Interviewer: The target is a beta-lactamase hydrolase-like protein phosphatase-like domain-containing protein from Pseudomonadota, possibly a single domain of it.

Target sequence: MSDFRPLSAQFSVAPQIGIEDVAEAKAQGFALVINNRPDGEEPAAPQGEHISTACAAEGLAYAAIPIGHAGFSHAQIDALDKLLASATGPILAYCRSGTRSTHLWALTRARAGDDVGGIVDAAAKAGYDLSGLRPMLDALSGEK

Starting nanobody: EVQLVESGGGLVQAGGSLRLSCVASGIDLDFPPFAWYRQPPGNERDWVATIYFMLTYYADSVKGRFTVSRDNAKNTLYLQMNSLEPEDTATYYCWDTDDKIWGQGTLVTVSS

Structure prediction before any mutation:
Amino acid sequence: MSDFRPLSAQFSVAPQIGIEDVAEAKAQGFALVINNRPDGEEPAAPQGEHISTACAAEGLAYAAIPIGHAGFSHAQIDALDKLLASATGPILAYCRSGTRSTHLWALTRARAGDDVGGIVDAAAKAGYDLSGLRPMLDALSGEK
Amino acid sequence: EVQLVESGGGLVQAGGSLRLSCVASGIDLDFPPFAWYRQPPGNERDWVATIYFMLTYYADSVKGRFTVSRDNAKNTLYLQMNSLEPEDTATYYCWDTDDKIWGQGTLVTVSS
């Protein structure tokens, strides 16, 4: 059974997915899969091209927003913000454990003005403890 | 064993500068968010700044005066403190957010 963890009605996160998970995402009504892993991070796991091909075969949109040593900045937040604004249906984002995908979502929603308490609570219900990130989320929310 | 050791504190005149260091051992700096906190005498610890990959955020009281950075080759976090004010007097701690590990602290005293 696929391990899709909802953060909101429109956004779910997951640990590393496989091809069978792409078919399940289509069946559940997801419109877009976002890959938050840099290629080569785990060579034995399906790489972005493999997941992208599976998404195309199922009629799902695919985007890559890699989060790693060279690339977690406001650019990644901007990229997710644009995808959320243009979304035609629910989004599934994945990384190794779902943590980076959850962090990106939380930072994006905090900057957009969502209630930080609600963001932290939603993440906790999905199994992600953002309590230590709370001051950063509060600061970003105050920037507008 | 994960260990964080702060250094660089001392006595400084108002308007002066200090750079604090936090040397981490037993952990790679790449993954967890790291934070600086400070505890003024007789008060609770207050958040100062967080660094997470290339993202940096600051408490309003230190914006424009303090800069957090890291040197992964030395496994060291830095807090550059400029335009220091007497209210910046505190023991400064670095914090590993994921492992919930505090350093021992380094005292900064800003005199008028």

How does this binder sit?

Designer: Its CDR2 loop lies against target Phe72, His74, His103 and Met136. CDR1 meets target His69, and CDR3 reaches target Asp129 and Gly132. Numbering is sequential along each chain, without an antibody scheme. All structures and binding effects here are computed rather than measured.

Interviewer: The first candidate is F31L. Binder Phe31 rests against target His69. What happens?

Designer: It is predicted to bind much more weakly, with no reliable pose. The flat ring may suit that histidine better than branched leucine does.

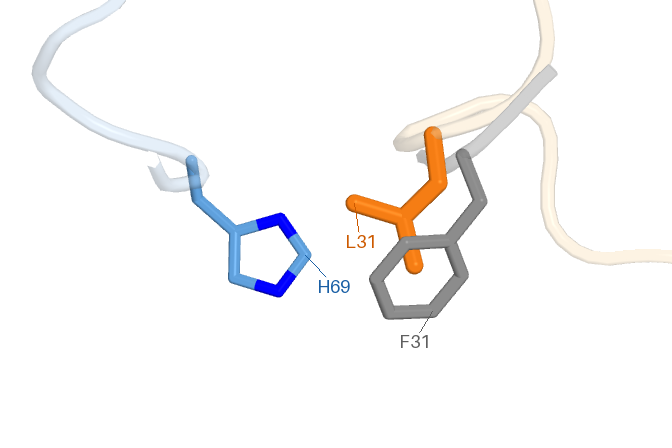
F31L overlaid on the earlier pose near target His69, with the old side chain gray, the new one orange and target residues blue. Only one of the repeated predictions is pictured each time, with dashes for its possible hydrogen bonds; only those that persist from model to model count as bonds in the text.

Interviewer: And T50M, where the binder's threonine touches target Met136?

Designer: This substitution is predicted to destabilize the complex greatly. No clear arrangement emerges, perhaps because methionine is too long for the space.

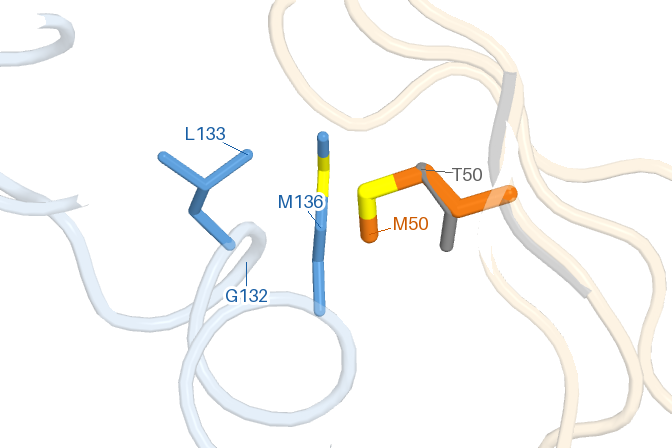
T50M overlaid on the earlier pose, with target Gly132, Leu133 and Met136.

Interviewer: Binder Met54 touches target Ser73 and forms a backbone-to-backbone hydrogen bond with target Phe72. What about M54E?

Designer: Much weaker binding is predicted, and the placement is uncertain. Glutamate has the same backbone, so the likely cost is partly burying a charge.

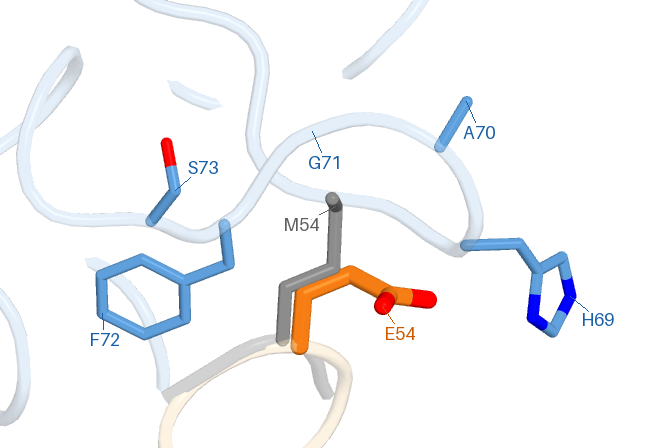
M54E overlaid on the earlier pose, beside target His69 through Ser73.

Interviewer: What does T97Q do? Binder Thr97 lies against target Gly132.

Designer: Predicted binding is about the same, so threonine stays. The pose changes and glutamine only grazes target Asp129; the shift may accommodate its length.

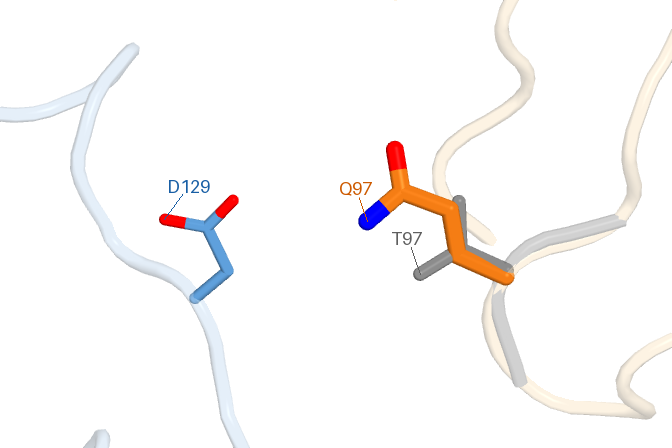
T97Q near target Asp129, with the old binder overlaid on the new pose.

Interviewer: Binder Tyr58 just brushes target Ala139. How does Y58F fare?

Designer: Predicted stability is essentially unchanged, and it is not kept. Phenylalanine makes the same faint contact, suggesting the hydroxyl matters little.

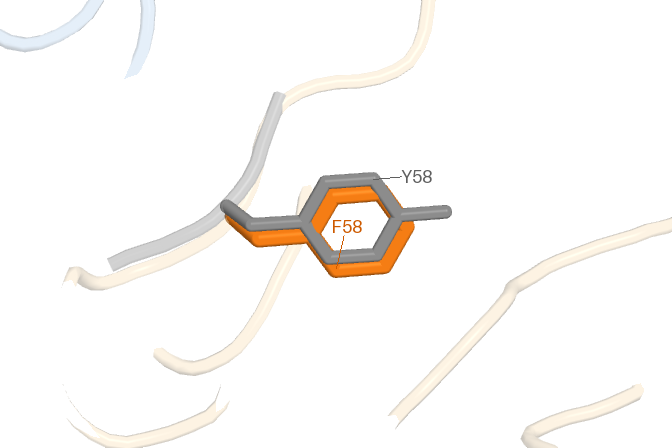
Y58F, with no target residue close enough to draw.

Interviewer: And Y58L, at that same tyrosine?

Designer: That is predicted to destabilize the complex severely, leaving no dependable pose. Target contacts don't explain it; the ring may support the binder's own structure.

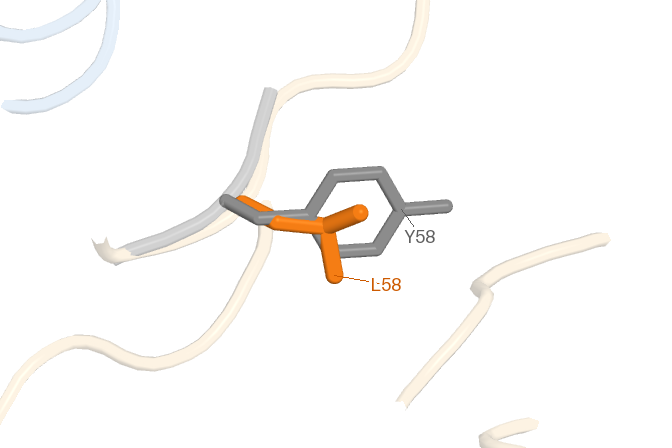
Y58L overlaid on the earlier pose, with no target residue close enough to draw.

Interviewer: What about T97H, replacing the binder threonine beside target Gly132?

Designer: It is predicted to bind far more weakly, without a settled placement. Glycine allows a close approach to the target helix, which may leave no room for a rigid ring.

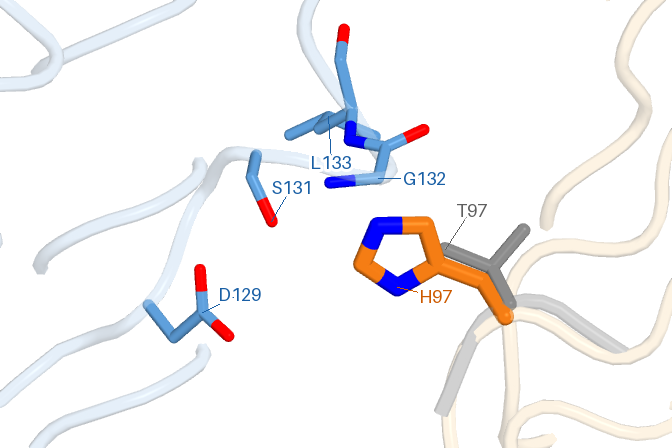
T97H overlaid on the earlier pose, with target Asp129, Ser131, Gly132 and Leu133.

Interviewer: Binder Tyr57 hydrogen-bonds to target His74 and contacts target Met136, Ala139 and Leu140. What follows from Y57G?

Designer: A large destabilization is predicted, with no trustworthy pose. Removing the side chain presumably sacrifices both the hydrogen bond and the nonpolar packing.

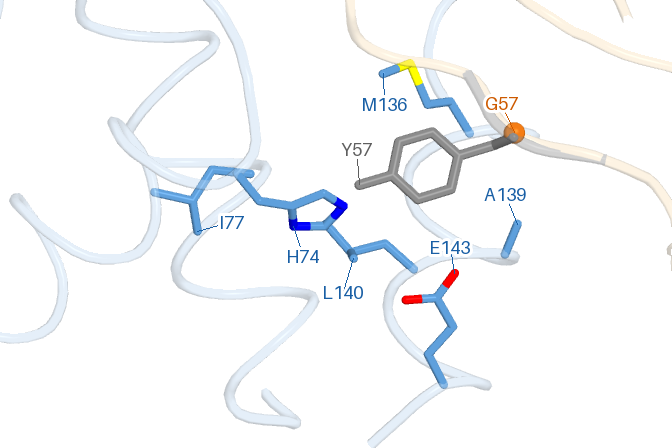
Y57G overlaid on the earlier pose, with target residues including His74, Met136 and Leu140.

Interviewer: And Y57E, facing those same residues?

Designer: This candidate is also predicted to bind much more weakly, and its position is unresolved. Glutamate can accept hydrogen bonds, but its charge probably suits this largely nonpolar patch poorly.

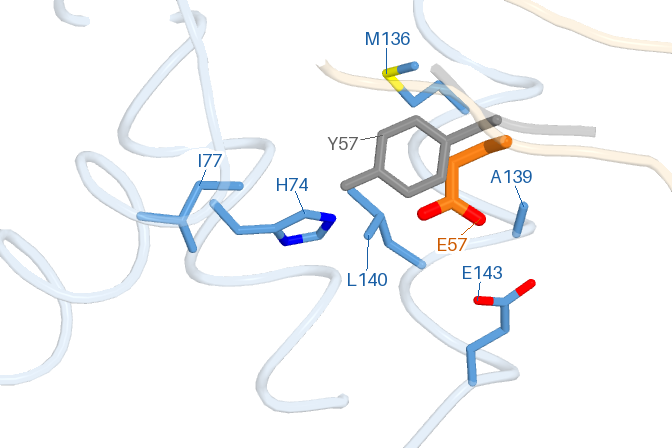
Y57E among target residues including His74, Met136 and Glu143.

Interviewer: Binder Phe53 sits against target Gly68 and Phe72. What does F53G do?

Designer: It is predicted to stabilize the complex and becomes the running best. Glycine only skims target Ala70, Gly71 and Phe72, but binder Phe31, Tyr52 and Leu55 gain contacts with target Gly68, Leu133 and Leu107, respectively. Binder Asp30 loses its hydrogen bond to target His69. Removing the ring may let its neighbors settle closer.

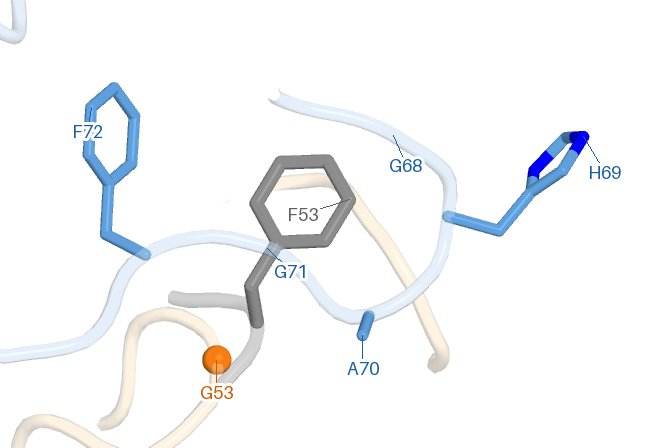
F53G beside target Gly68 through Phe72.

Interviewer: With F53G carried forward, binder Phe31 touches target Gly68, His69, Gly71 and Arg100. What about F31Y?

Designer: It is predicted to bind about as tightly, so phenylalanine remains. Of those partners, tyrosine keeps only target His69, yet an aromatic ring seems sufficient.

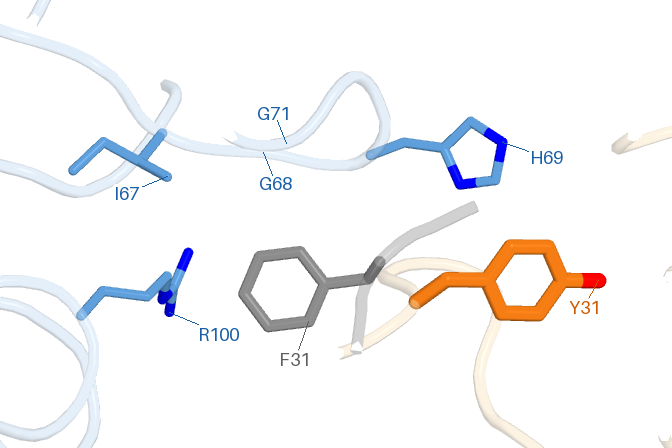
F31Y with target Ile67, Gly68, His69, Gly71 and Arg100.

Interviewer: Binder Tyr52 contacts target Phe72, His103, Leu133 and Met136, hydrogen-bonding to the histidine. How does Y52S fare?

Designer: The prediction is much weaker binding, with no convincing pose. Serine may leave its short polar side chain without a partner in mostly nonpolar surroundings.

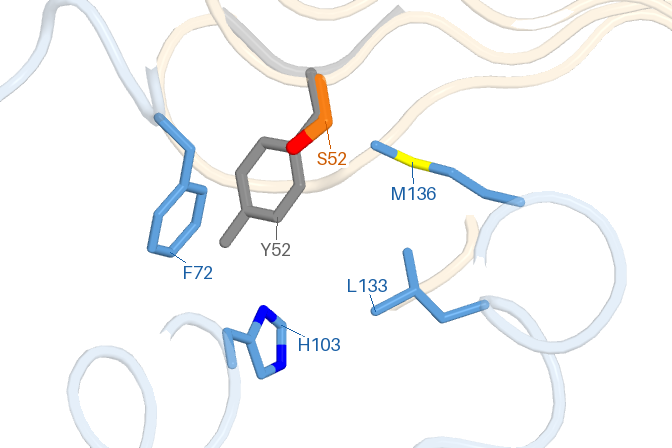
Y52S with target Phe72, His103, Leu133 and Met136.

Interviewer: And D30E, where the binder's aspartate leans on target His69?

Designer: Predicted stability hardly moves, and aspartate stays. Glutamate only brushes target His69, Ala70 and Gly71, suggesting that close packing here is dispensable.

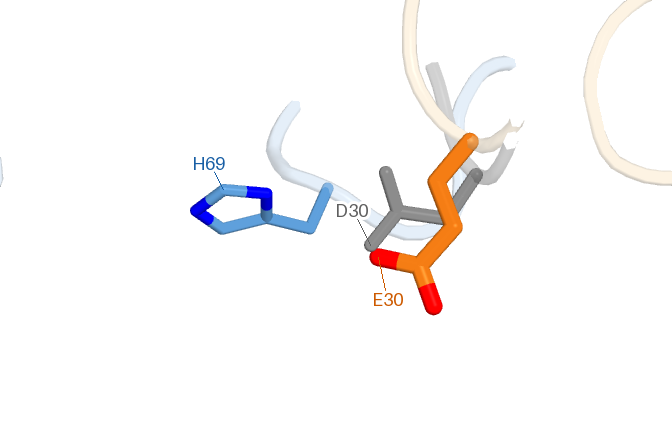
D30E beside target His69.

Interviewer: What about Y52A, replacing the binder tyrosine that meets target Phe72, His103, Leu133 and Met136?

Designer: It is predicted to bind more tightly and joins F53G in the running best. Alanine retains only the contact with target Met136. Binder Pro33 now touches target His103, binder Asp98 hydrogen-bonds to that histidine, and binder Trp95 reaches target Gly132, while binder Trp47 loses target Ala139. A methyl group may let the surrounding residues close in without burying a hydroxyl as serine would.

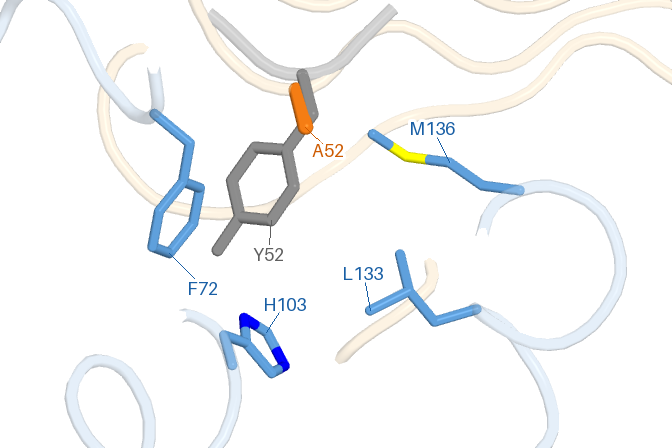
Y52A with target Phe72, His103, Leu133 and Met136.

Interviewer: In that design, binder Thr97 still meets target Gly132. What does T97F do?

Designer: It is predicted to destabilize the complex sharply, and the binder cannot be placed reliably. As with histidine, a ring probably crowds the helix.

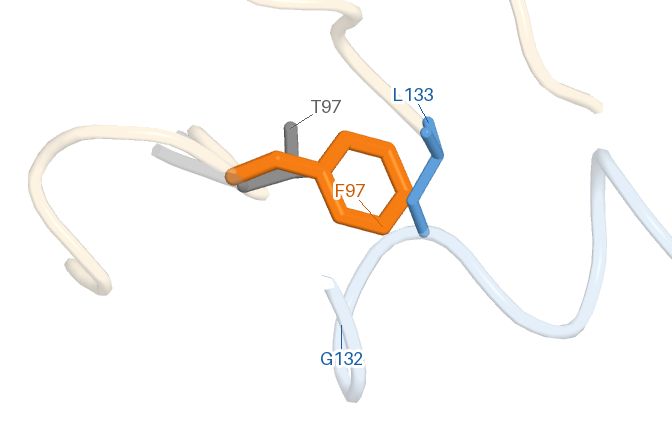
T97F beside target Gly132 and Leu133.

Interviewer: And A52G, where the binder's alanine touches target Met136?

Designer: Far weaker binding is predicted, with no well-defined pose. Glycine may give up useful methyl packing and, next to binder Gly53, make the loop too flexible.

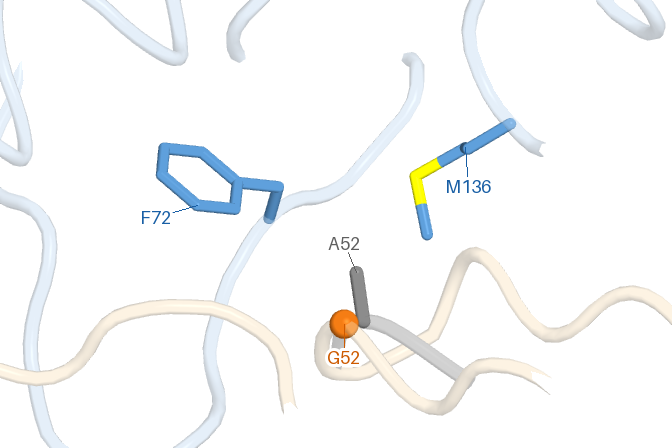
A52G with target Phe72 and Met136.

Interviewer: Binder Gly53 lightly touches target Ala70, Gly71 and Phe72. What happens with G53Y?

Designer: The substitution is predicted to destabilize the complex greatly, leaving its geometry uncertain. A large ring probably obstructs the closer fit that glycine permits.

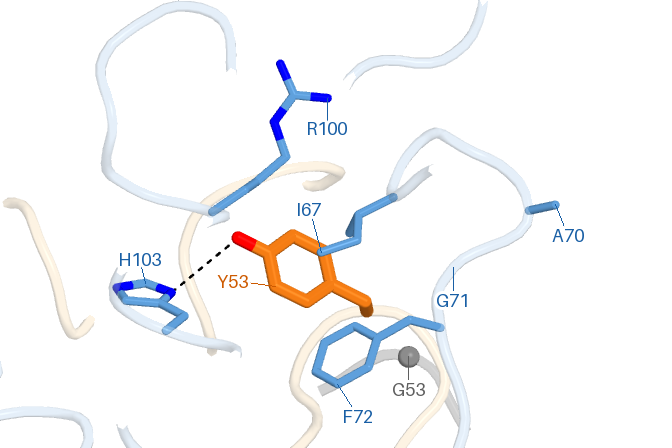
G53Y among target residues including Phe72, Arg100 and His103.

Interviewer: Binder Leu29 has no consistent target contact. What about L29P?

Designer: Predicted binding is much the same, so it is not adopted. Proline grazes target Arg96, and binder Asp28 and Asp30 gain salt bridges to that arginine. The cost of pulling those charges from water may offset their attraction.

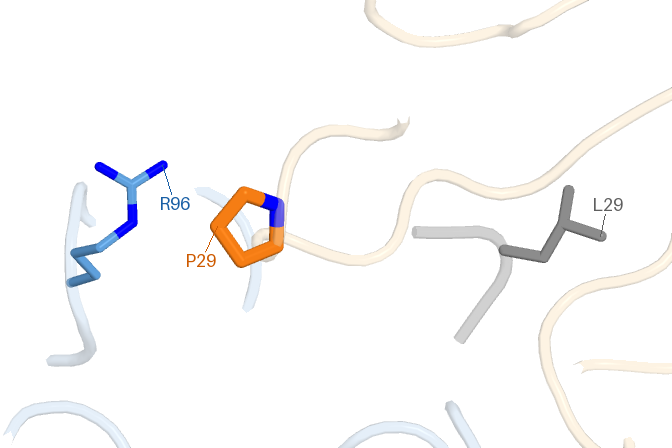
L29P near target Arg96, with the old binder overlaid on the new pose.

Interviewer: Which design comes out best overall?

Designer: Y52A/F53G is predicted to bind far more tightly than the start, with moderate confidence in the modelled interface.

Its sequence: EVQLVESGGGLVQAGGSLRLSCVASGIDLDFPPFAWYRQPPGNERDWVATIAGMLTYYADSVKGRFTVSRDNAKNTLYLQMNSLEPEDTATYYCWDTDDKIWGQGTLVTVSS

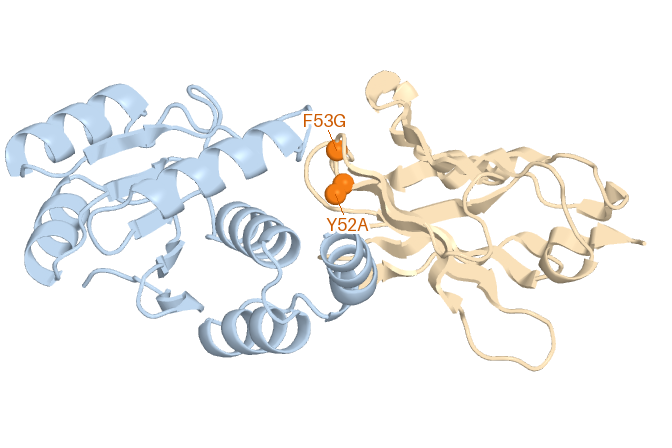
The final complex, with the target pale blue, the binder pale orange and the Y52A/F53G positions as orange spheres.

Interviewer: What does this target want from a binder?

Designer: The predictions favor a CDR2 that covers the nonpolar surface around target Phe72 and Met136. Binder Thr50, Ala52, Leu55 and Tyr57 all meet that methionine, and binder Met54 pairs its backbone with target Phe72. Tyrosine suits binder position 57, combining packing with hydrogen bonds to target His74 and Glu143 in the final model. Small residues are favored in the middle of the loop, specifically alanine at 52 and glycine at 53.

Around that center, the predictions favor aromatic rings at binder positions 31 and 58 and compact threonine at 97, where glutamine is tolerated. Binder Pro33 and Asp98 engage target His103, and binder Asp30 again hydrogen-bonds to target His69 in the final model.

On the binder, they argue against rings at 53 or 97, methionine at 50, glutamate at 54 or 57, leucine at 31 or 58, serine at 52, and glycine at 52 or 57. Trimming a side chain can help even when it makes contacts, apparently because the rest of the binder then fits more closely.